Student: The target is a SWIM-type domain-containing protein from Lampyrinae, possibly just one domain of it: MALVRELSFALLNDAEESYKQNGKFLEEVLQSLHDVFGEVFVKSADFLETGEVVRYETPNAIRAVLKVGNKKEVYTLFDDINFCHCGTFARVLSGEGLLTCEHVLAARLARISGRMKVNRLTDLQYVEFVSDLVDYIKE

The starting binder is a nanobody, numbered sequentially along its chain: QVQLQESGGGLVQAGGSLRLSCAASGNTSSIFNMGWYRQAPGKEREFVAGIGEVGTNYADSVKGRFTISRDNAKNTVYLQMNSLKPEDTAVYYCAAHRLLGSGDYWGQGTQVTVSS

Folding the sequences together gives this model.
Amino acid sequence: MALVRELSFALLNDAEESYKQNGKFLEEVLQSLHDVFGEVFVKSADFLETGEVVRYETPNAIRAVLKVGNKKEVYTLFDDINFCHCGTFARVLSGEGLLTCEHVLAARLARISGRMKVNRLTDLQYVEFVSDLVDYIKE
Amino acid sequence: QVQLQESGGGLVQAGGSLRLSCAASGNTSSIFNMGWYRQAPGKEREFVAGIGEVGTNYADSVKGRFTISRDNAKNTVYLQMNSLKPEDTAVYYCAAHRLLGSGDYWGQGTQVTVSS
Repeated sequence: MALVRELSFALLNDAEESYKQNGKFLEEVLQSLHDVFGEVFVKSADFLETGEVVRYETPNAIRAVLKVGNKKEVYTLFDDINFCHCGTFARVLSGEGLLTCEHVLAARLARISGRMKVNRLTDLQYVEFVSDLVDYIKE
Repeated sequence: QVQLQESGGGLVQAGGSLRLSCAASGNTSSIFNMGWYRQAPGKEREFVAGIGEVGTNYADSVKGRFTISRDNAKNTVYLQMNSLKPEDTAVYYCAAHRLLGSGDYWGQGTQVTVSS
């Protein structure tokens, strides 16, 4: 699991570099993502097309949270943490062999492909987001 | 199906500017992102600039000189090319990419020639 997880992140880094050079996800990159992430990749791509990934950051952009959602559901993520409060991620935590959920993967693909909207928060607004996330995780 | 029509190419002196346009029609809801590519004689087609729903990216060779933008109401993508160099001479193609599914959509190309 640790090695597979490390190789999966390397794949995402390679996909990012390929996207910078080619302006799109190449078919071989999409195939590799599907080979590694399976059905979670398909759901993440669908979510990326139908949903929204928004980065909320402090004025100096040092701290940020992400909102990944659509009309029916919204999840709060941190930029560099593999965690989500969704039911799919509960299966990751229970050891069912999943590497991540569609929301974490969609957020990474959105960053790679430039589909991440950025909203700047005041420092007070950011503290409220972090406080709400801590309470959400405790429940 | 998506149809792409480029316009705005031509002959310009080095240091000059051109603005390319790419109008998209058809089933444009299937498009994940759009971009500009170019192919000089004897070379492979290369990426120039891309634009998604909220973000843009550029090849290093054009960063700072070219700007890609979009008018969603007209389903049109623009490439503003400033400080043109003879090395920018190429046929410029507009492309529309899907995230999943087969094939990309391409325009017929527009010639840009930059004389010294």

How does it sit?

Tutor: All structures and outcomes here are computed from models of the interface, rather than measured. The binder's CDR1 residues F32 and N33 meet the target's L48, S113, R115, Y19 and G23. CDR2 runs along the target's G114 to K117. In CDR3, L99 and L100 cover the target's F25, F41, A45, L48 and E49, while H97 and D104 meet its K24. Framework residues Y37 and F47 lie against the target's Q21 to G23.

Student: The binder's E53, in CDR2, forms a salt bridge with the target's R115. What does E53D do?

Tutor: Computed binding stays about the same. The shorter aspartate still makes the bridge, so the starting design remains the working design.

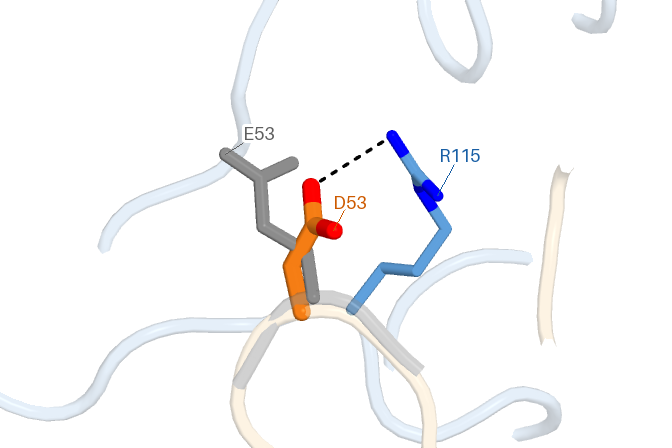
E53D beside the target's R115, with the old side chain gray, the new one orange and target residues blue. The close-ups each come from a single predicted structure, whose polar contacts are dashed; the text goes by what most predictions agree on, which may be fewer bonds.

Student: What about G103R in CDR3, where glycine only grazes the target's E27?

Tutor: Computed binding falls sharply, and the variant has no reliable pose. The loop may need glycine's flexibility, though the contacts cannot tell us.

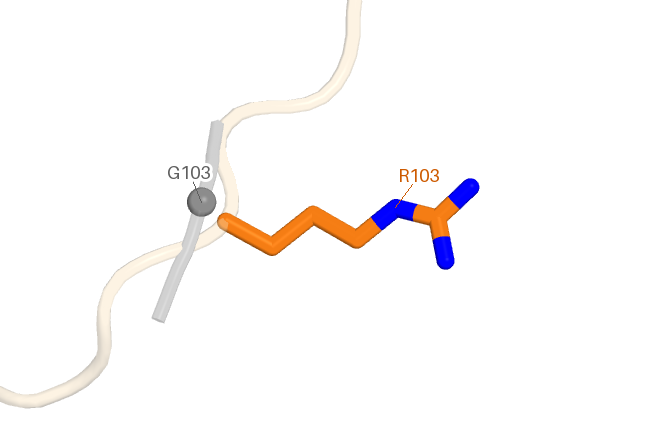
G103R, with no target residue near enough to draw.

Student: The binder's V54 rests against the target's R115, M116 and K117. And V54P?

Tutor: It makes little predicted difference and is not kept. Proline still touches M116 and K117 but leaves R115. The binder's E53 also loses its salt bridge, suggesting that the bridge contributes little.

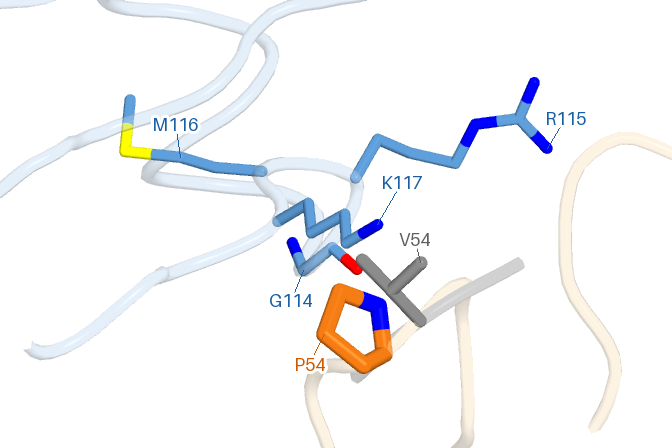
V54P with the target's G114 to K117.

Student: How does E53H fare, replacing that bridging glutamate with histidine?

Tutor: Computed binding is essentially level, so E53 stays. Histidine leans on the target's R115, and binder residues 53 and 54 both make backbone hydrogen bonds with its G114. The binder's N57 also bonds to the backbone of target Y19 and K20, without a net benefit.

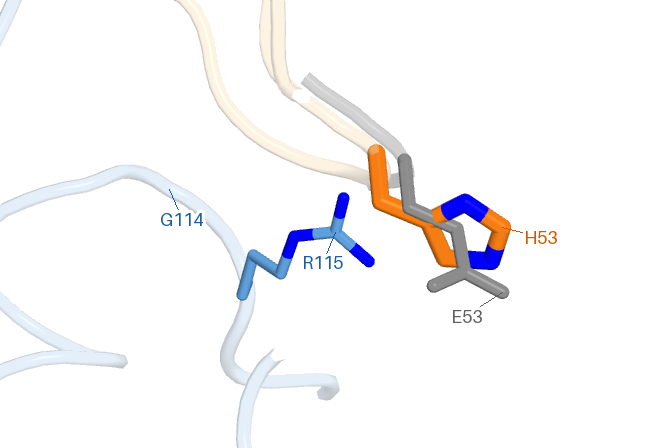
E53H with the target's G114 and R115.

Student: The binder's G55 makes a backbone hydrogen bond with the target's G114. What happens with G55L?

Tutor: It is predicted to bind far more weakly, with no dependable placement. Such a close backbone approach may leave no room for leucine, or require a shape that glycine adopts more easily.

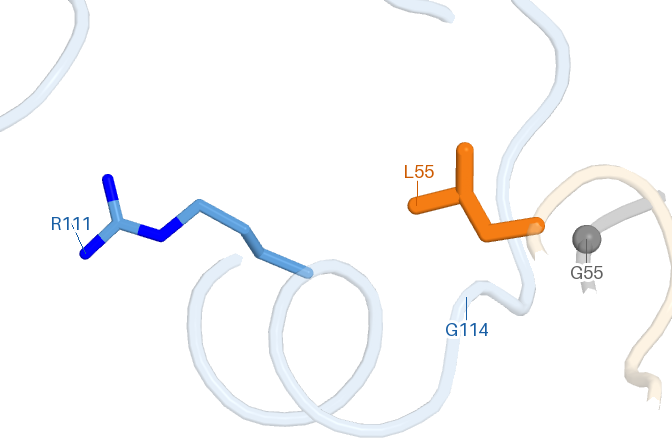
G55L with the target's R111 and G114.

Student: And E53K, reversing the charge that pairs with the target's R115?

Tutor: Computed binding goes up, and this becomes the working design. Lysine lies against R115 despite their like charges. The binder's V54 gains a backbone bond to the target's G114, while its L100 leaves the target's F41. That bond also appeared with E53H, so the contacts do not fully explain the gain.

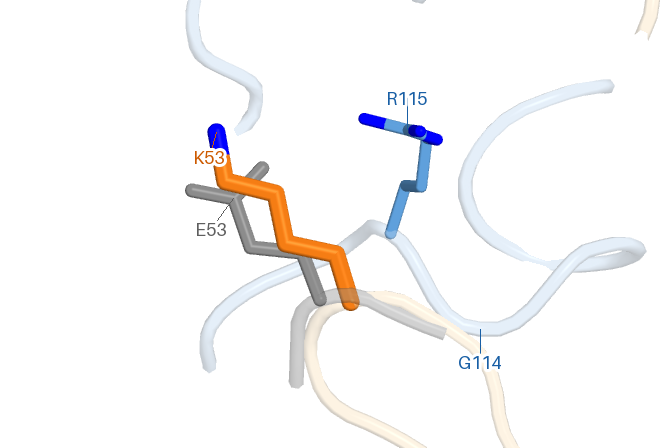
E53K with the target's G114 and R115.

Student: In CDR3, G101 has no lasting contact with the target. What does G101Y do?

Tutor: The variant is predicted to bind more weakly and is set aside. Tyrosine finds no lasting contact either, and the binder's L100 regains the target's F41, so the contacts leave the drop unexplained.

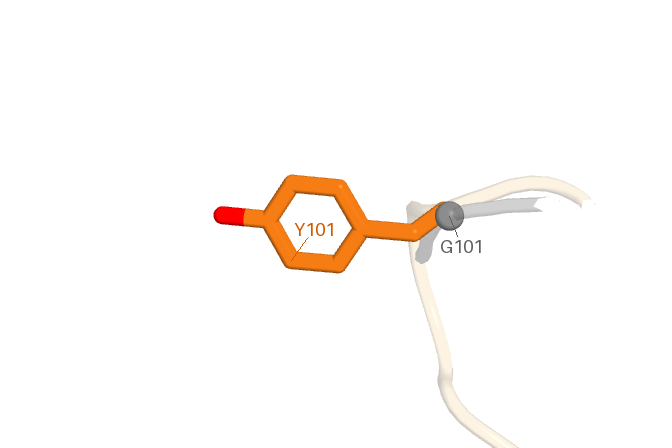
G101Y, with no target residue close enough to show.

Student: The binder's F32 nestles among the target's F25, L48, S113 and R115, and its backbone bonds to R115. What about F32Y?

Tutor: Computed binding goes down, so F32 stays. Tyrosine adds a hydrogen bond to F25's backbone but loses L48 and S113, and the binder's V54 loses its bond to the target's G114. Accommodating the hydroxyl probably shifts the ring out of a snug, partly hydrophobic site.

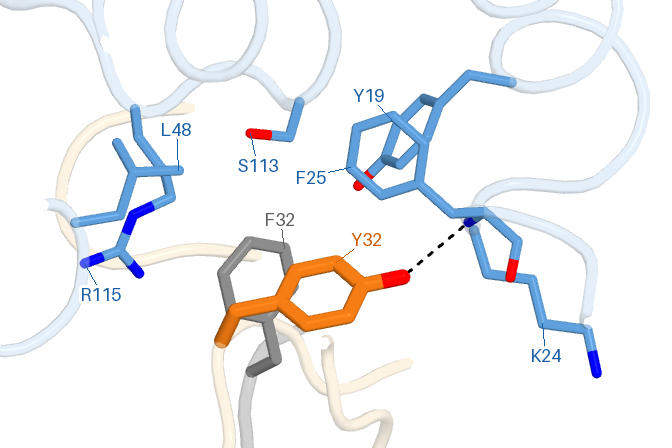
F32Y with target residues including F25, L48, S113 and R115.

Student: Suppose V54H and G101Y come together. Valine now touches the target's R115 and bonds to G114 through its backbone, while glycine has no steady partner.

Tutor: The pair is predicted to bind more tightly, and both changes enter the working design. H54 keeps the backbone bond and spreads across the target's R115, M116 and K117. The binder's K53 gains a salt bridge to target E52 and a backbone bond to G114, and its L100 returns to F41. Y101 still has no steady partner. Since G101Y alone was unfavorable, histidine probably drives the gain, although V54H is not tested alone.

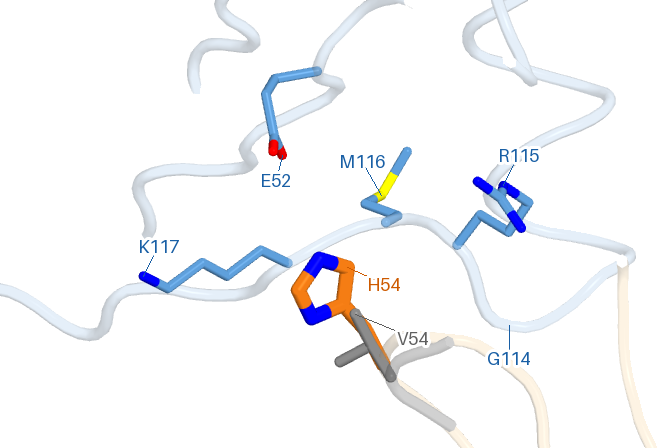
V54H with the target's E52 and G114 to K117.

Student: The binder's G52, in CDR2, just brushes the target's S113 and G114. How does G52A compare?

Tutor: Computed binding rises, and alanine is carried forward. It settles against G114, although the binder's K53 loses its backbone bond there. The methyl group plausibly fills a small gap.

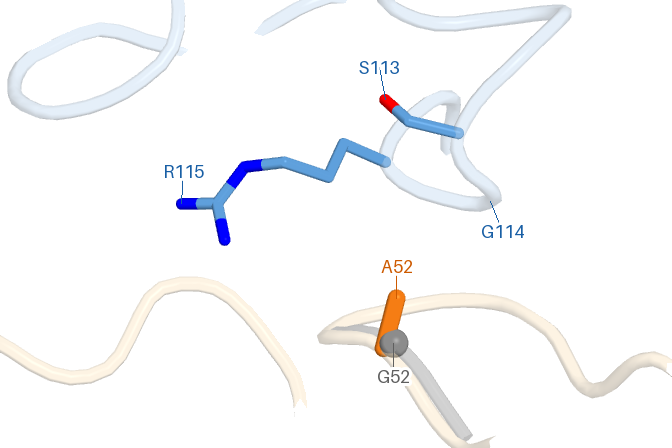
G52A with the target's S113, G114 and R115.

Student: What of A52D with D104S? The alanine touches the target's G114, and the aspartate forms a salt bridge with its K24.

Tutor: Predicted binding drops steeply, and no trustworthy pose emerges. Burying a charge at binder position 52 could be costly, as could removing the bridge, but their effects cannot be separated.

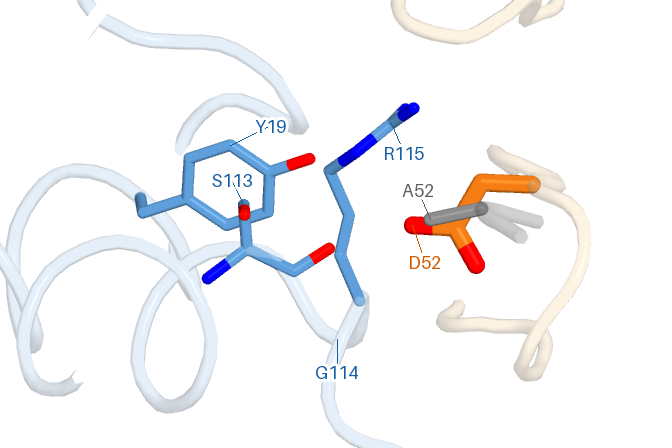
A52D with the target's Y19, S113, G114 and R115.

Student: And A52H with H97Y? Alanine again starts against the target's G114, and H97 against its K24.

Tutor: This variant is predicted to bind more weakly, so neither change stays. H52 hydrogen-bonds to the target's R115, and Y97 keeps K24 while bonding to G23's backbone. However, the binder's F32 loses the target's F25, L48 and S113. Either larger side chain might displace it, at a cost the new bonds do not repay.

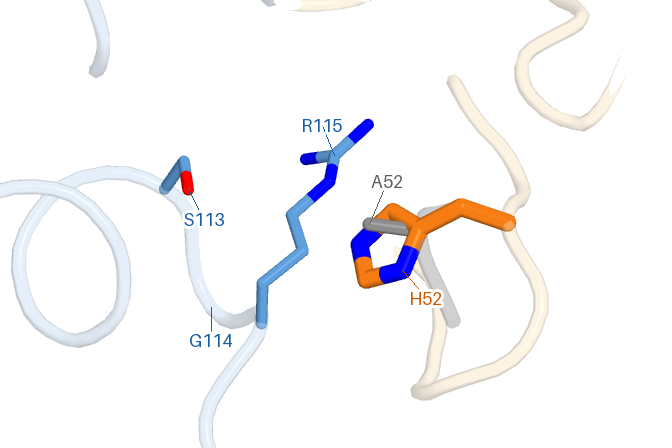
A52H with the target's S113, G114 and R115.

Student: The binder's L99 sits among the target's F25, A45, L48 and E49. What does L99W give?

Tutor: A large fall in computed binding. Tryptophan reaches the target's L30 and bonds to A45's backbone, but loses E49. Meanwhile the binder's H54 loses a hydrogen bond it has to target E52 in the working design. Leucine's size and shape seem to suit this hollow better.

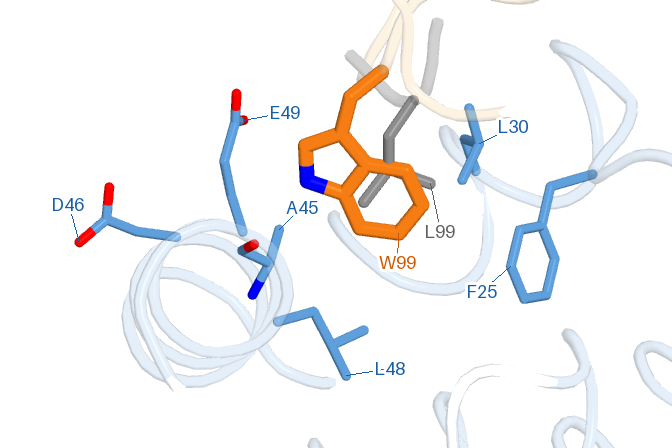
L99W with target residues including F25, L30, A45, L48 and E49.

Student: How about F32I with N33Q? F32 touches the target's F25, L48, S113 and R115, and N33 hydrogen-bonds to its Y19 and the backbone of G23.

Tutor: Computed binding is much lower, with no convincing pose. Isoleucine lacks the flat ring and glutamine moves the amide farther out, so either could spoil CDR1's fit.

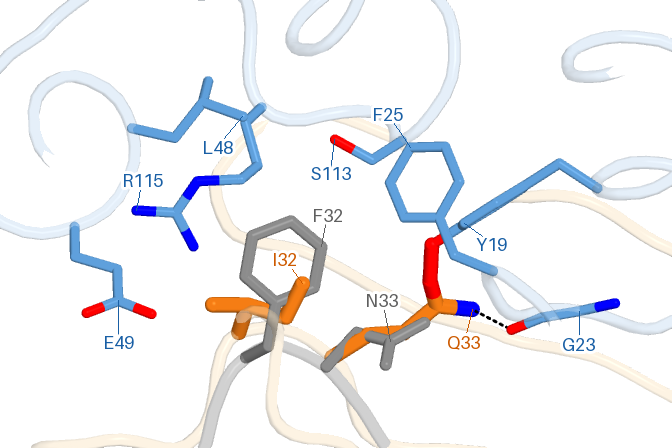
F32I and N33Q with target residues including Y19, G23, F25, L48 and R115.

Student: Take H54R with L99H. H54 bonds to the target's E52 and G114 and lies along R115 to K117, while L99 occupies the hollow by F25 and L48.

Tutor: The pair is predicted to bind far more weakly and cannot be placed reliably. Arginine adds positive charge near R115 and K117, and histidine brings polarity to a largely hydrophobic spot. Either or both could be responsible.

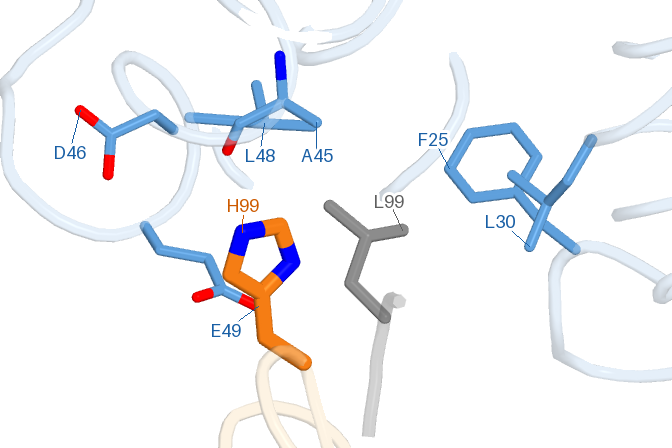
L99H, with the variant overlaid on the earlier design's pose, among target residues including F25, A45 and L48.

Student: In CDR2, N57 only skims the target's Y19, K20 and G23. What does N57H do?

Tutor: Computed binding hardly moves, and N57 stays. Histidine touches the target's Y19 and S113 and bonds to I112's backbone, so added contacts need not mean a gain.

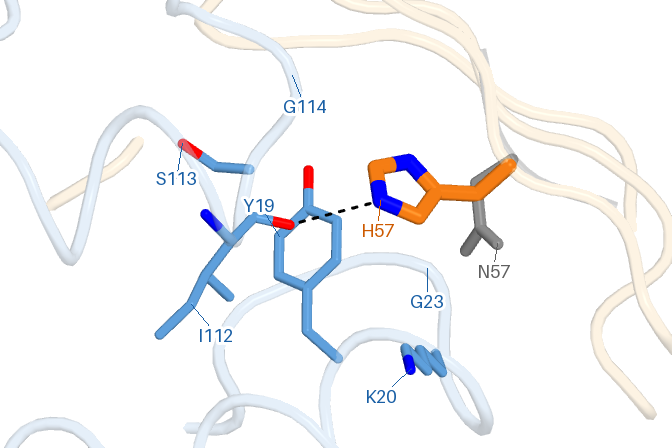
N57H with target residues including Y19, I112 and S113.

Student: The binder's L100 covers the target's F41 and A45. And L100D?

Tutor: Computed binding plunges, leaving no credible pose. Aspartate would probably have to shed water against a nonpolar surface that offers no compensating charge.

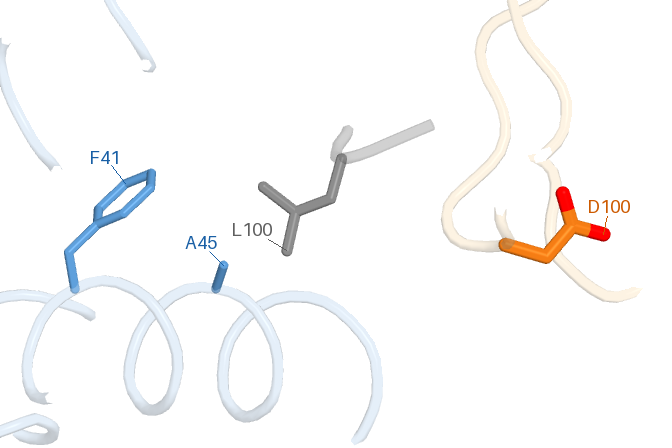
L100D, with the variant overlaid on the earlier design's pose, beside the target's F41 and A45.

Student: The binder's K53 pairs with the target's E52 and lies against R115. What happens with K53I?

Tutor: It is predicted to bind much more weakly, and its placement is uncertain. Isoleucine cannot form the salt bridge, and its branched, nonpolar side chain may suit these charged surroundings poorly. Glutamate, aspartate and histidine were all tolerated here in the starting design.

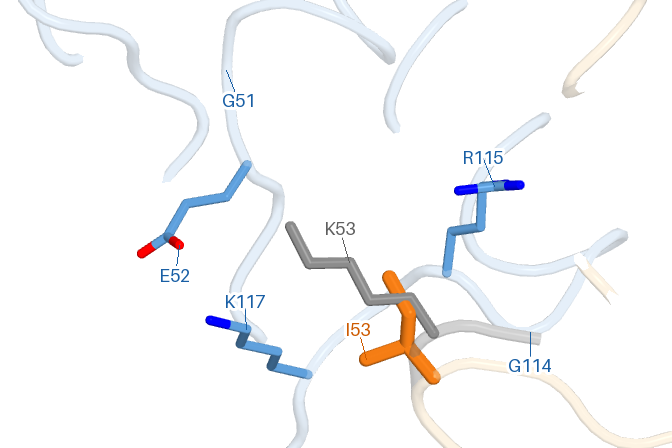
K53I with target residues including E52, R115 and K117.

Student: Which design is best overall?

Tutor: The one carrying G52A, E53K, V54H and G101Y, which has a confidently modelled interface and is predicted to bind far more tightly than the start: QVQLQESGGGLVQAGGSLRLSCAASGNTSSIFNMGWYRQAPGKEREFVAGIAKHGTNYADSVKGRFTISRDNAKNTVYLQMNSLKPEDTAVYYCAAHRLLYSGDYWGQGTQVTVSS

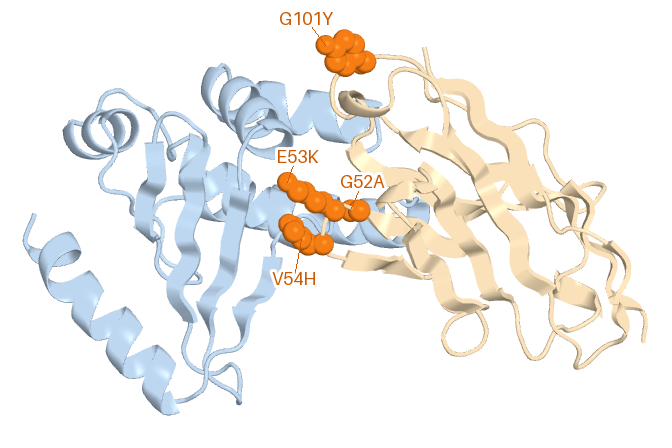
The final complex, with the target pale blue, the binder pale orange and the changed side chains as orange spheres.

Student: So what does this target want from a binder?

Tutor: The predictions favor phenylalanine at binder position 32 and leucines at 99 and 100, covering the target's F25, F41, A45 and L48. In CDR2, they favor a small alanine at 52 against the target's G114, lysine at 53 toward its E52, histidine at 54 along R115 to K117, and glycine at 55. The binder's N33, Y37, F47, H97 and D104 hold the target's Y19 to K24 region, though none is tested alone.

The predictions argue against large replacements for the binder's G55 and G103, tyrosine at 32, isoleucine at 53, tryptophan at 99 and aspartate at 100. They do not favor gaining a hydrogen bond at the expense of a snug fit.